Student: The nanobody covers a mostly helical surface of its target, an ArsR family transcriptional regulator from Burkholderiales, where a greasy patch sits among basic and polar side chains. These are the two chains at the start.
Target: MNEVDIVKALSALAQPVRLEMFRALTGAGRAGMTPGTMAQTLRVSPTALSFHLKELANSGLVTQERASRNIIYRSAPEEMNSILTFLSKHCCREIEEGAHADEDQAGMQ
Starting nanobody: QVQLQESGGGLVQAGGSLRLSCAASGTTLRIIIMGWYRQAPGKEREFVAAIGDGGSTDYADSVKGRFTISRDNAKNTVYLQMNSLKPEDTAVYYCAVEAAYGGSYETYRYWGQGTQVTVSS

A model of the two together, with the target as the first chain:
């Protein structure tokens, strides 16, 4: 994942509604969500939802799949992991050490 | 409250160009969508073009390839570049925005007063 892709992804998330949409899609897991479900759950107008989905999809953070009569949207966790890895290695010093007694090494904090 | 200030309308010959602009002002608004609608005499107002806060665009089929929408987020201003104008483009053009207050996800639509575009043959 290159720097241009990182900037696109961060820009897509730098909006309260798009951040909440991404969190909702992540929570839905592999089942994903339809636009109708997202609009009801987040109380976002259909017009605004359409533009938000375009931004998330263009950034690579969200994928879409046509399933019968519906379009299913899902978060792309590998893209999010790449962003976190990039930020950890290039914008923050490595501060976690494996020397602590606590086994809490899952995910970035 | 949002206030919309439209400009750039006028009379132009077929094949010509015009650029419309609309500046939005208000208190602490998050402007999500900025766009243009038009209404010809005796017809209903119709969608022309819109642009989201991330730069994604949408156009009516009748204007694709001829009209280009853009926005300057720092100025809260939307522009509509209209090229290859036809007499059928004659209408009052209305700026429209969808905006939200504070942290609310609910948006409200606000309309400008309109600017006349007349394309003579």
């Amino acid at each position: 994942m290159n720097e241009v892709d990182i900037v696109k992804a961060l820009s897509a998330l730098a909006q309260p509604v798009r951040l909440e949409m991404f969190r909702a899609l992540t929570g839905a897991g592999r089942a994903g969500m339809t636009p109708g479900t997202m609009a009801q759950t987040l109380r976002v107008s259909p017009t605004a939802l359409s533009f938000h989905l375009k931004e998330l999809a263009n950034s690579g953070l969200v994928t879409q799949e046509r399933a019968s009569r519906n379009i299913i949207y899902r978060s792309a966790p590998e893209e999010m992991n790449s962003i976190l890895t990039f930020l950890s290695k290039h914008c923050c010093r490595e501060i976690e050490e494996g020397a602590h007694a606590d086994e809490d090494q899952a995910g970035m904090q | 409250q949002v206030q919309l200030q439209e400009s750039g309308g006028g009379l132009v010959q077929a094949g010509g160009s015009l650029r419309l602009s609309c500046a939005a002002s208000g208190t602490t608004l998050r402007i999500i969508i900025m766009g243009w609608y038009r209404q010809a005499p005796g017809k209903e107002r119709e969608f022309v073009a819109a642009i989201g806060d991330g730069g994604s665009t949408d156009y009516a089929d009748s204007v694709k390839g001829r009209f280009t929408i853009s926005r300057d987020n720092a100025k809260n201003t939307v522009y509509l570049q209209m090229n290859s104008l036809k007499p059928e483009d004659t209408a009052v053009y209305y700026c429209a925005v969808e905006a939200a207050y504070g942290g609310s996800y609910e948006t409200y639509r606000y309309w400008g007063q309109g600017t006349q575009v007349t394309v003579s043959s």
What does the binder touch there?

Tutor: On the target, F51, A48 and V17 are greasy, R18, R43 and K54 are positive, and E20 and E55 are negative. In the starting model, binder I33 (CDR1) sits against the target's T47, A48 and F51. In CDR2, D53 forms a salt bridge with R18 and S56 meets K54 and E55. In CDR3, Y105 covers P16, V17 and E20. Residues are numbered straight along each chain, not by an antibody scheme. Every structure and every verdict on binding here is computed, not measured, so whether any design really binds is unknown.

Student: First round, on the starting design: I33→V in CDR1 with G54→N in CDR2. True or false: the pair makes the nanobody a weaker binder of the target?

Tutor: True, it is predicted to become weaker, so the starting design remains the baseline. I33 lies on the target's T47, A48 and F51, while G54 only grazes E55. The variant has no dependable modelled pose, and valine is just slightly smaller than isoleucine, so the contacts don't explain the drop or say which edit matters.

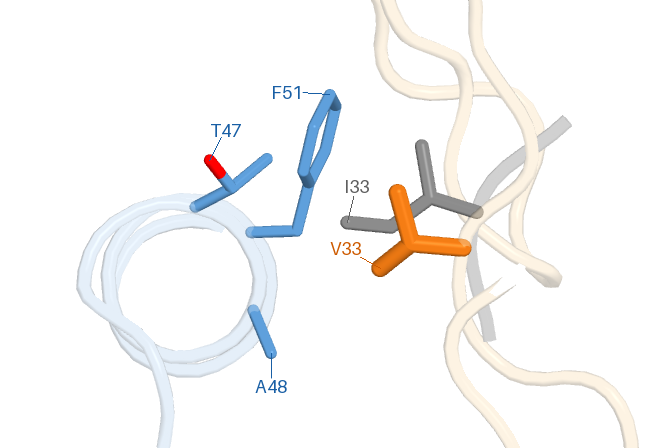
Binder I33→V near the target's T47, A48 and F51, with the old side chain gray, the new one orange and the target's residues blue. In every panel, a dashed line is a polar contact in that particular model; some don't hold up in repeat predictions, and the text doesn't count them.

Student: Next, D53→H in CDR2 and R109→Q in CDR3. Any binding benefit?

Tutor: None; the pair is a predicted liability, and the baseline is unchanged. D53 pairs its negative charge with the target's R18, and R109 lightly meets T47. Histidine can't supply that negative charge, which may be part of the cost, but the two edits aren't separated.

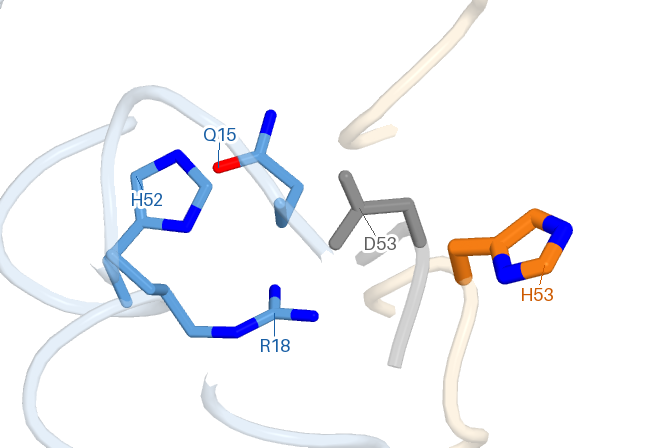
Binder D53→H near the target's Q15, R18 and H52.

Student: Now G54→N and S56→F, neighbors in CDR2. In what direction, if any, do they move binding?

Tutor: Upward, and by a large predicted margin, so both edits carry forward into a new baseline. The N54 side chain hydrogen-bonds to the target's S11 and E55. S56 had touched K54 and hydrogen-bonded to E55; F56 instead spreads over F51, K54, E55 and N58. The D53 salt bridge with R18 disappears, yet the design still comes out ahead. A broad aromatic ring beside greasy F51 plausibly helps, though the round can't split credit between the edits.

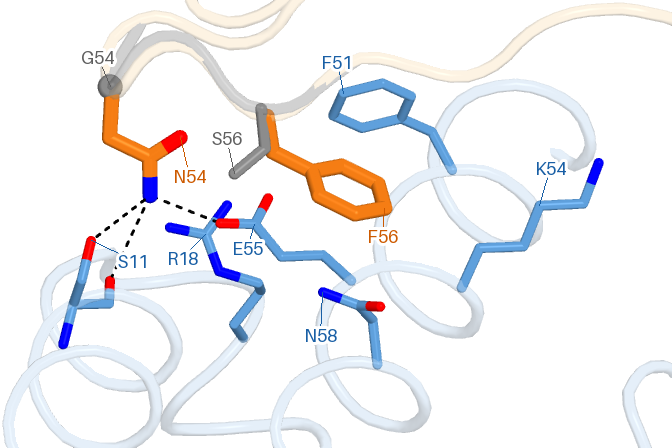
Binder S56→F and G54→N near the target's S11, R18, F51, K54, E55 and N58, with the old binder laid onto the new pose.

Student: On that baseline, G52→F in CDR2 and S104→G in CDR3. True or false: this makes a weaker binder?

Tutor: True, much weaker by prediction, and the baseline stays. G52 sits lightly by the target's F51, and S104 has no lasting contact. No trustworthy pose emerges for the variant. Phenylalanine is far bulkier than glycine, so crowding at 52 is a reasonable suspicion, not a demonstrated cause.

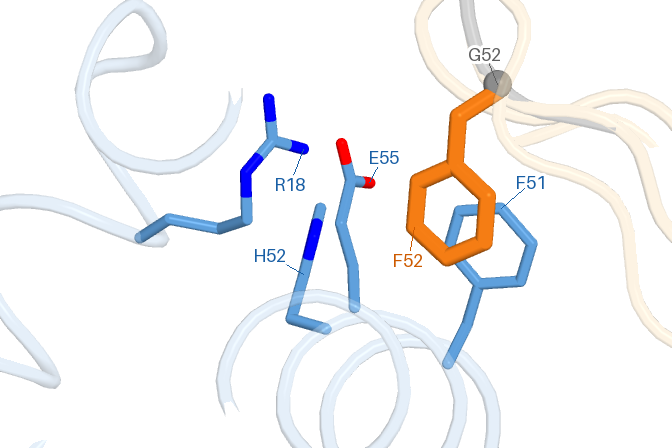
Binder G52→F near the target's R18, F51, H52 and E55, with the variant laid onto the earlier pose.

Student: F56→S, together with R109→L. Any benefit?

Tutor: No, a severe predicted loss, so neither edit is kept. F56 covers the target's F51, K54, E55 and N58, and R109 hydrogen-bonds to T47. Serine is too small and polar to replace the ring's greasy surface, which probably contributes, but R109→L changed at the same time.

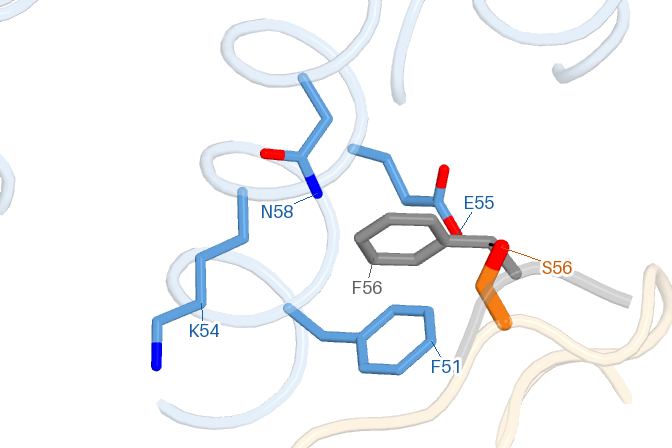
Binder F56→S near the target's F51, K54, E55 and N58.

Student: Two CDR3 edits: E98→D and G103→N. Which way does binding move?

Tutor: Neither way; it is predicted to stay about where it was, and the baseline is retained. D98 keeps the hydrogen bond to the target's S45 and the contact with A48, while position 103 still only brushes P16. Aspartate preserves glutamate's charge, which likely explains the tolerance.

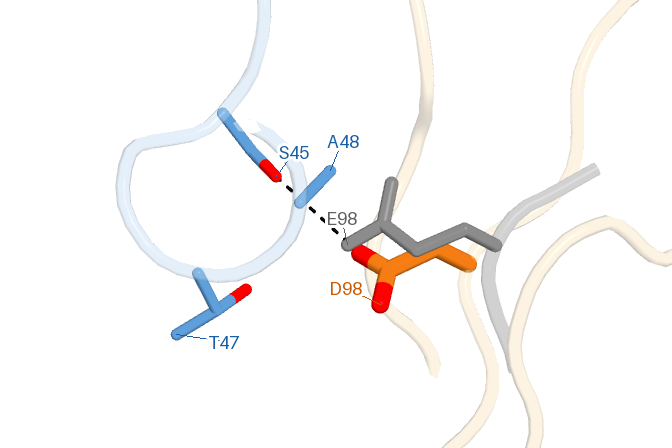
Binder E98→D near the target's S45, T47 and A48.

Student: E98→Y with R109→Q, then. True or false: a weaker binder?

Tutor: True, far weaker in the predictions; the baseline holds. Y98 still touches the target's A48, but its hydrogen bond shifts from S45 to T47. Q109 loses R109's hydrogen bond to T47 and keeps only a faint contact. Both edits remove a charge, which may matter, though the share of each is unknown.

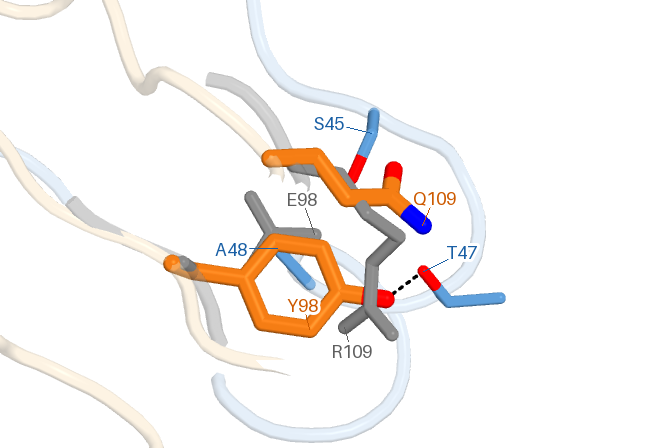
Binder E98→Y and R109→Q near the target's S45, T47 and A48.

Student: F56→L keeps position 56 greasy. Paired with G103→F, is there any benefit?

Tutor: None; it is a heavy predicted liability, and F56 and G103 stay. F56 lies across the target's F51, K54, E55 and N58, while G103 just reaches P16. Leucine is greasy but lacks the flat aromatic ring, which could account for some of the loss. The bulky new F103 could account for some too.

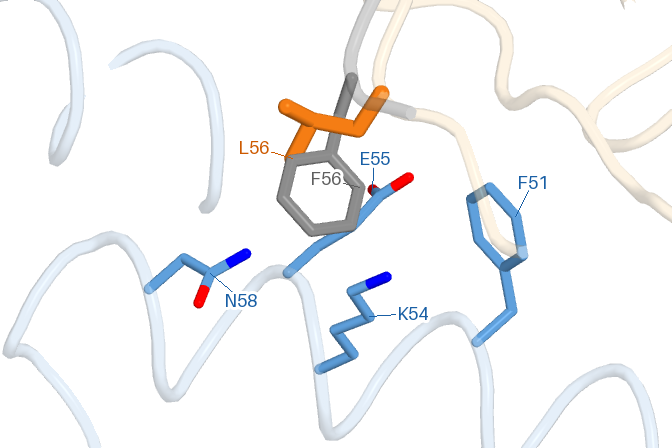
Binder F56→L near the target's F51, K54, E55 and N58.

Student: I32→Y in CDR1 and Y105→W in CDR3. In what direction does binding go?

Tutor: Sharply downward, as predicted, so the baseline doesn't change. I32 makes slight contact with the target's Q15 and H52, and Y105 rests on P16 and E20. Both replacements are larger, so poor fit is a fair inference, but the variant's pose is too uncertain to show where.

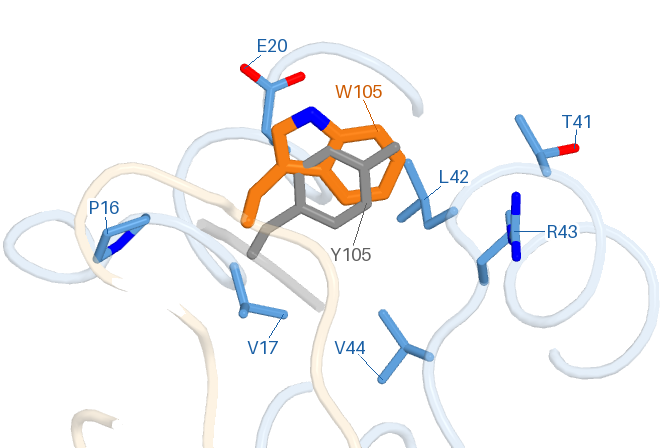
Binder Y105→W near the target's P16, V17, E20, T41, L42, R43 and V44.

Student: G103→N returns, this time with T107→R. True or false: the binder gets weaker?

Tutor: True, much weaker by prediction, and the baseline stands. N103 brushes P16 just as glycine did. R107 actually gains a firmer contact with the target's V17, so the contact list doesn't explain the fall. Since G103→N was harmless beside E98→D, suspicion leans toward T107→R: a charged side chain suits greasy V17 poorly.

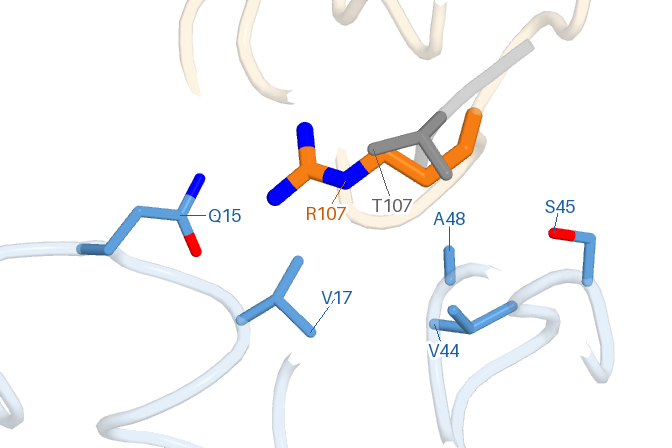
Binder T107→R near the target's Q15, V17, V44, S45 and A48.

Student: S104→T and R109→L, both in CDR3. Any binding benefit?

Tutor: Yes, a plain predicted benefit, and both edits join the baseline. L109 gives up R109's hydrogen bond to T47 but rests on the target's S45 and T47; T104 grazes P16. Elsewhere, binder D53 gains a hydrogen bond to Q15, and E98 switches its bond from S45 to H52. Leucine avoids burying a charge without a partner, a possible reason, though S104→T may share the credit.

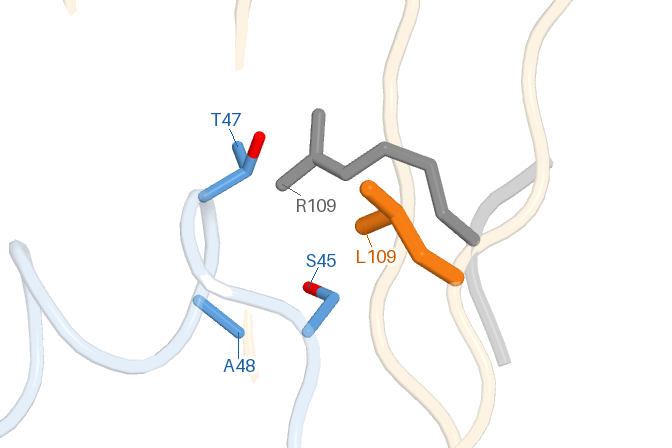
Binder R109→L near the target's S45, T47 and A48.

Student: From this new baseline, D58→Y in CDR2 and Y105→F in CDR3. Which direction?

Tutor: Downward, by a wide predicted margin; neither is adopted. Y58 still touches the target's F51 and K54 but loses D58's salt bridge with K54. F105 keeps P16 and E20 but loses L42. The missing negative charge opposite K54 is a likely cost, though Y105→F may add its own.

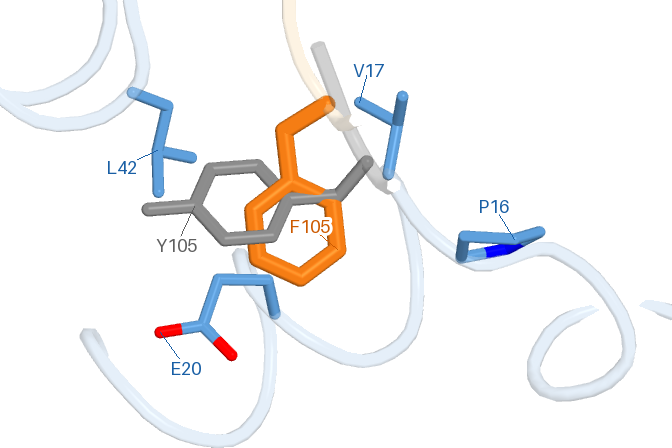
Binder Y105→F near the target's P16, V17, E20 and L42.

Student: N54→H and L109→G. True or false: a weaker binder?

Tutor: True, predicted weaker, so the baseline keeps N54 and L109. H54 still hydrogen-bonds to the target's S11 and adds bonds to A14's backbone and R18, but loses E55. G109 touches nothing. Glycine has no side chain to cover S45 and T47, which may outweigh the new bonds at 54.

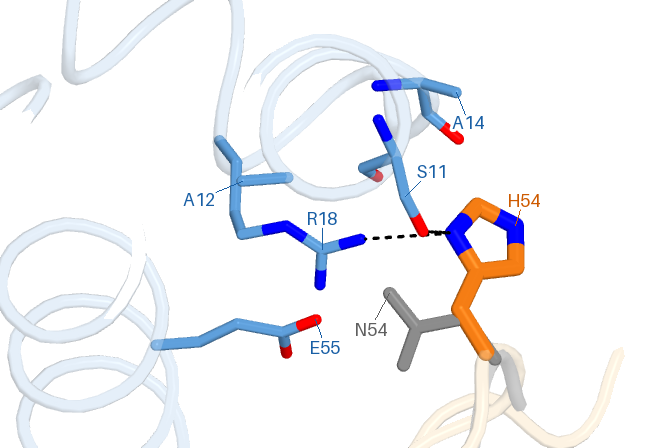
Binder N54→H near the target's S11, A12, A14, R18 and E55.

Student: I33→V comes back, now with Y101→R in CDR3. Any benefit?

Tutor: Yes, a clear predicted improvement, and both edits enter the baseline. The contacts explain little of it: V33 keeps the target's F51 but loses A48 and H52, and position 101 has no lasting contact before or after. Unedited binder R30 does gain a hydrogen bond to Q15. I33→V lost alongside G54→N on the starting design, so its effect may depend on its surroundings.

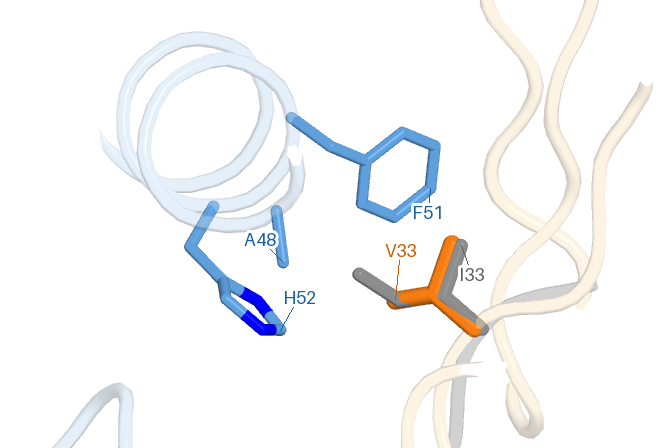
Binder I33→V near the target's A48, F51 and H52.

Student: On the updated baseline, E98→Q and T107→S. Which way?

Tutor: Steeply downward by prediction, and the baseline remains. E98 touches the target's A48 and hydrogen-bonds to H52; T107 rests on V17. Glutamine is similar in size to glutamate but neutral, so lost charge is one plausible cause. Serine also drops threonine's methyl group, and the round can't rank the two.

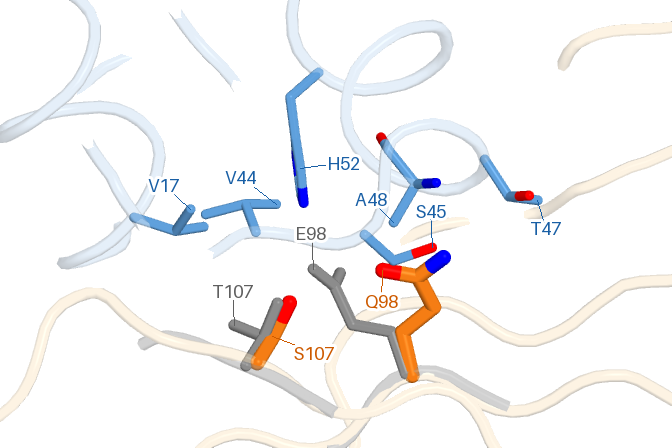
Binder E98→Q and T107→S near the target's V17, V44, S45, T47, A48 and H52, with the variant laid onto the earlier pose.

Student: F56→S again, now with E106→Y in CDR3. True or false: weaker?

Tutor: True, far weaker as modelled, so both original residues stay. F56 still covers the target's F51, K54, E55 and N58, and E106 forms a salt bridge with R43. Serine lacks the ring and tyrosine lacks the negative charge, so either loss, or both, could be responsible.

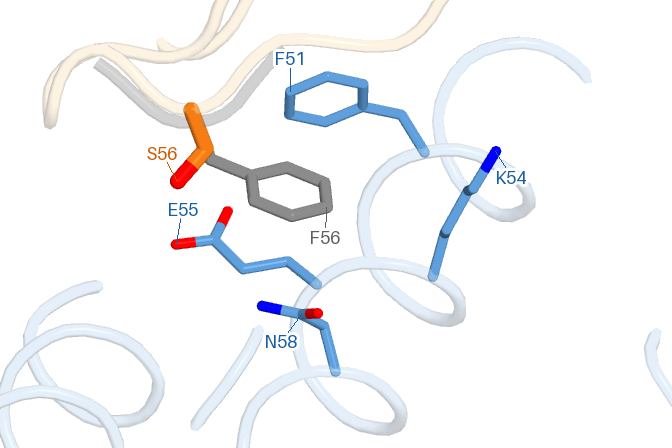
Binder F56→S near the target's F51, K54, E55 and N58, with the variant laid onto the earlier pose.

Student: D53→S and D58→G, both in CDR2. Any benefit?

Tutor: No, a large predicted loss; the baseline keeps both aspartates. D53 hydrogen-bonds to the target's Q15, and D58 touches F51 and bridges to K54. Glycine can offer K54 no charge, a likely contributor, but D53→S isn't cleared.

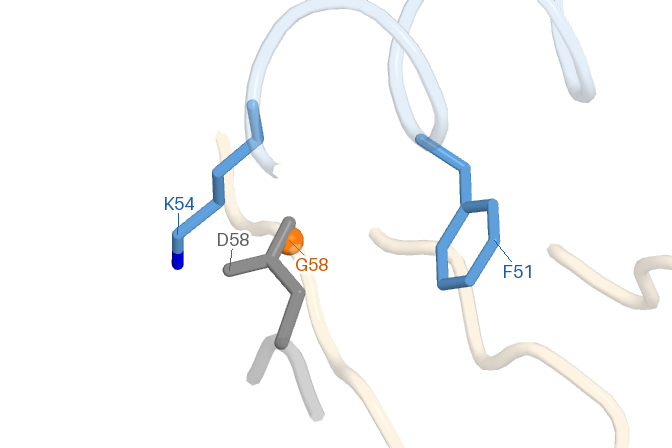
Binder D58→G near the target's F51 and K54.

Student: I51→M in CDR2 and L109→V in CDR3. What direction?

Tutor: No real direction; predicted binding is about the same, and the baseline is left alone. Position 51 still meets the target's F51 only lightly. V109 keeps S45 but loses T47. Both swaps exchange one greasy side chain for another, which probably explains the small effect.

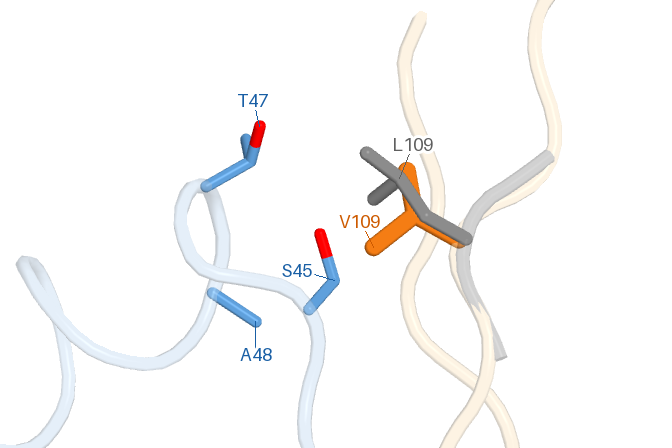
Binder L109→V near the target's S45, T47 and A48.

Student: D58→N and E98→D. True or false: a weaker binder?

Tutor: True, much weaker by prediction, and the baseline is kept. D58 bridges to the target's K54, and E98 bonds to H52. Asparagine nearly matches aspartate's size but has no charge to pair with K54, a likely reason. E98→D was neutral earlier, but there E98 bonded to S45, so it can't be ruled out here.

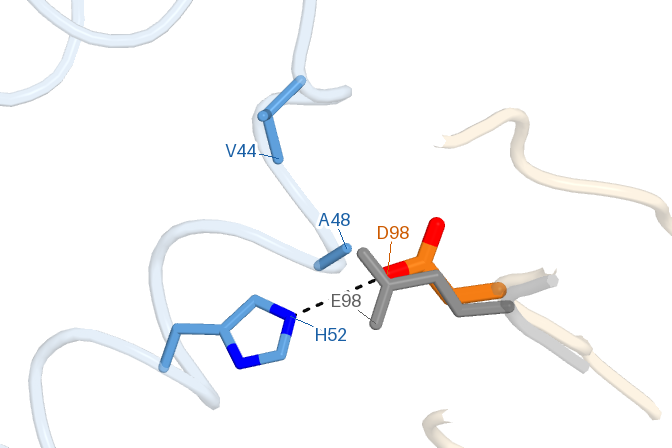
Binder E98→D near the target's V44, A48 and H52.

Student: So which design finishes on top?

Tutor: The one from the I33→V and Y101→R round, which also carries G54→N, S56→F, S104→T and R109→L. It is predicted to bind far better than the starting design.
Final nanobody: QVQLQESGGGLVQAGGSLRLSCAASGTTLRIIVMGWYRQAPGKEREFVAAIGDNGFTDYADSVKGRFTISRDNAKNTVYLQMNSLKPEDTAVYYCAVEAARGGTYETYLYWGQGTQVTVSS

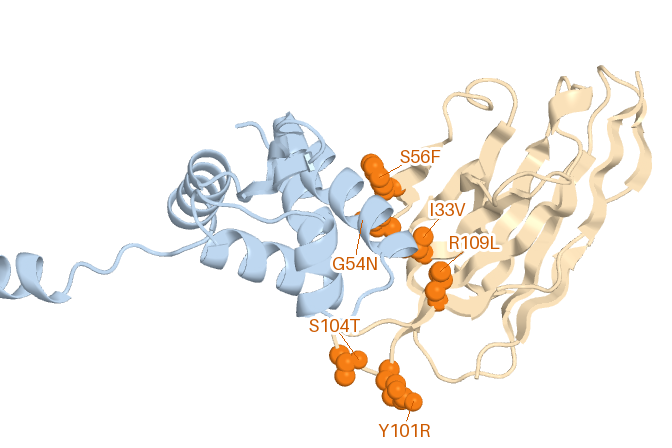
The whole final complex, with the target pale blue, the binder pale orange and the side chains that differ from the start shown as orange spheres.

Student: What does this target want from a binder, then?

Tutor: The predictions favor a large aromatic at 56, over the target's F51, K54, E55 and N58; serine and leucine there both came with steep losses. They favor negative charge facing the basic residues: D58 toward K54 and E106 toward R43. Tyrosine, glycine and asparagine at 58 all sat in losing pairs.

Student: And the other positions?

Tutor: N54 suits S11 and E55. E98 serves A48 and H52; aspartate was tolerated once, while tyrosine and glutamine came with large losses. Position 109 favors a greasy side chain, leucine or valine, near S45 and T47. Y105 over P16, E20 and L42 and T107 on V17 look best left alone, as does D53 beside Q15. Position 33 accepts valine in the final setting.

Student: What should a designer avoid?

Tutor: Shrinking F56, neutralizing D58, and, more tentatively, putting bulk at 52 or a positive charge at 107. Nearly all of this comes from paired edits, so these are leanings, not isolated effects, and only an experiment can show whether the design binds.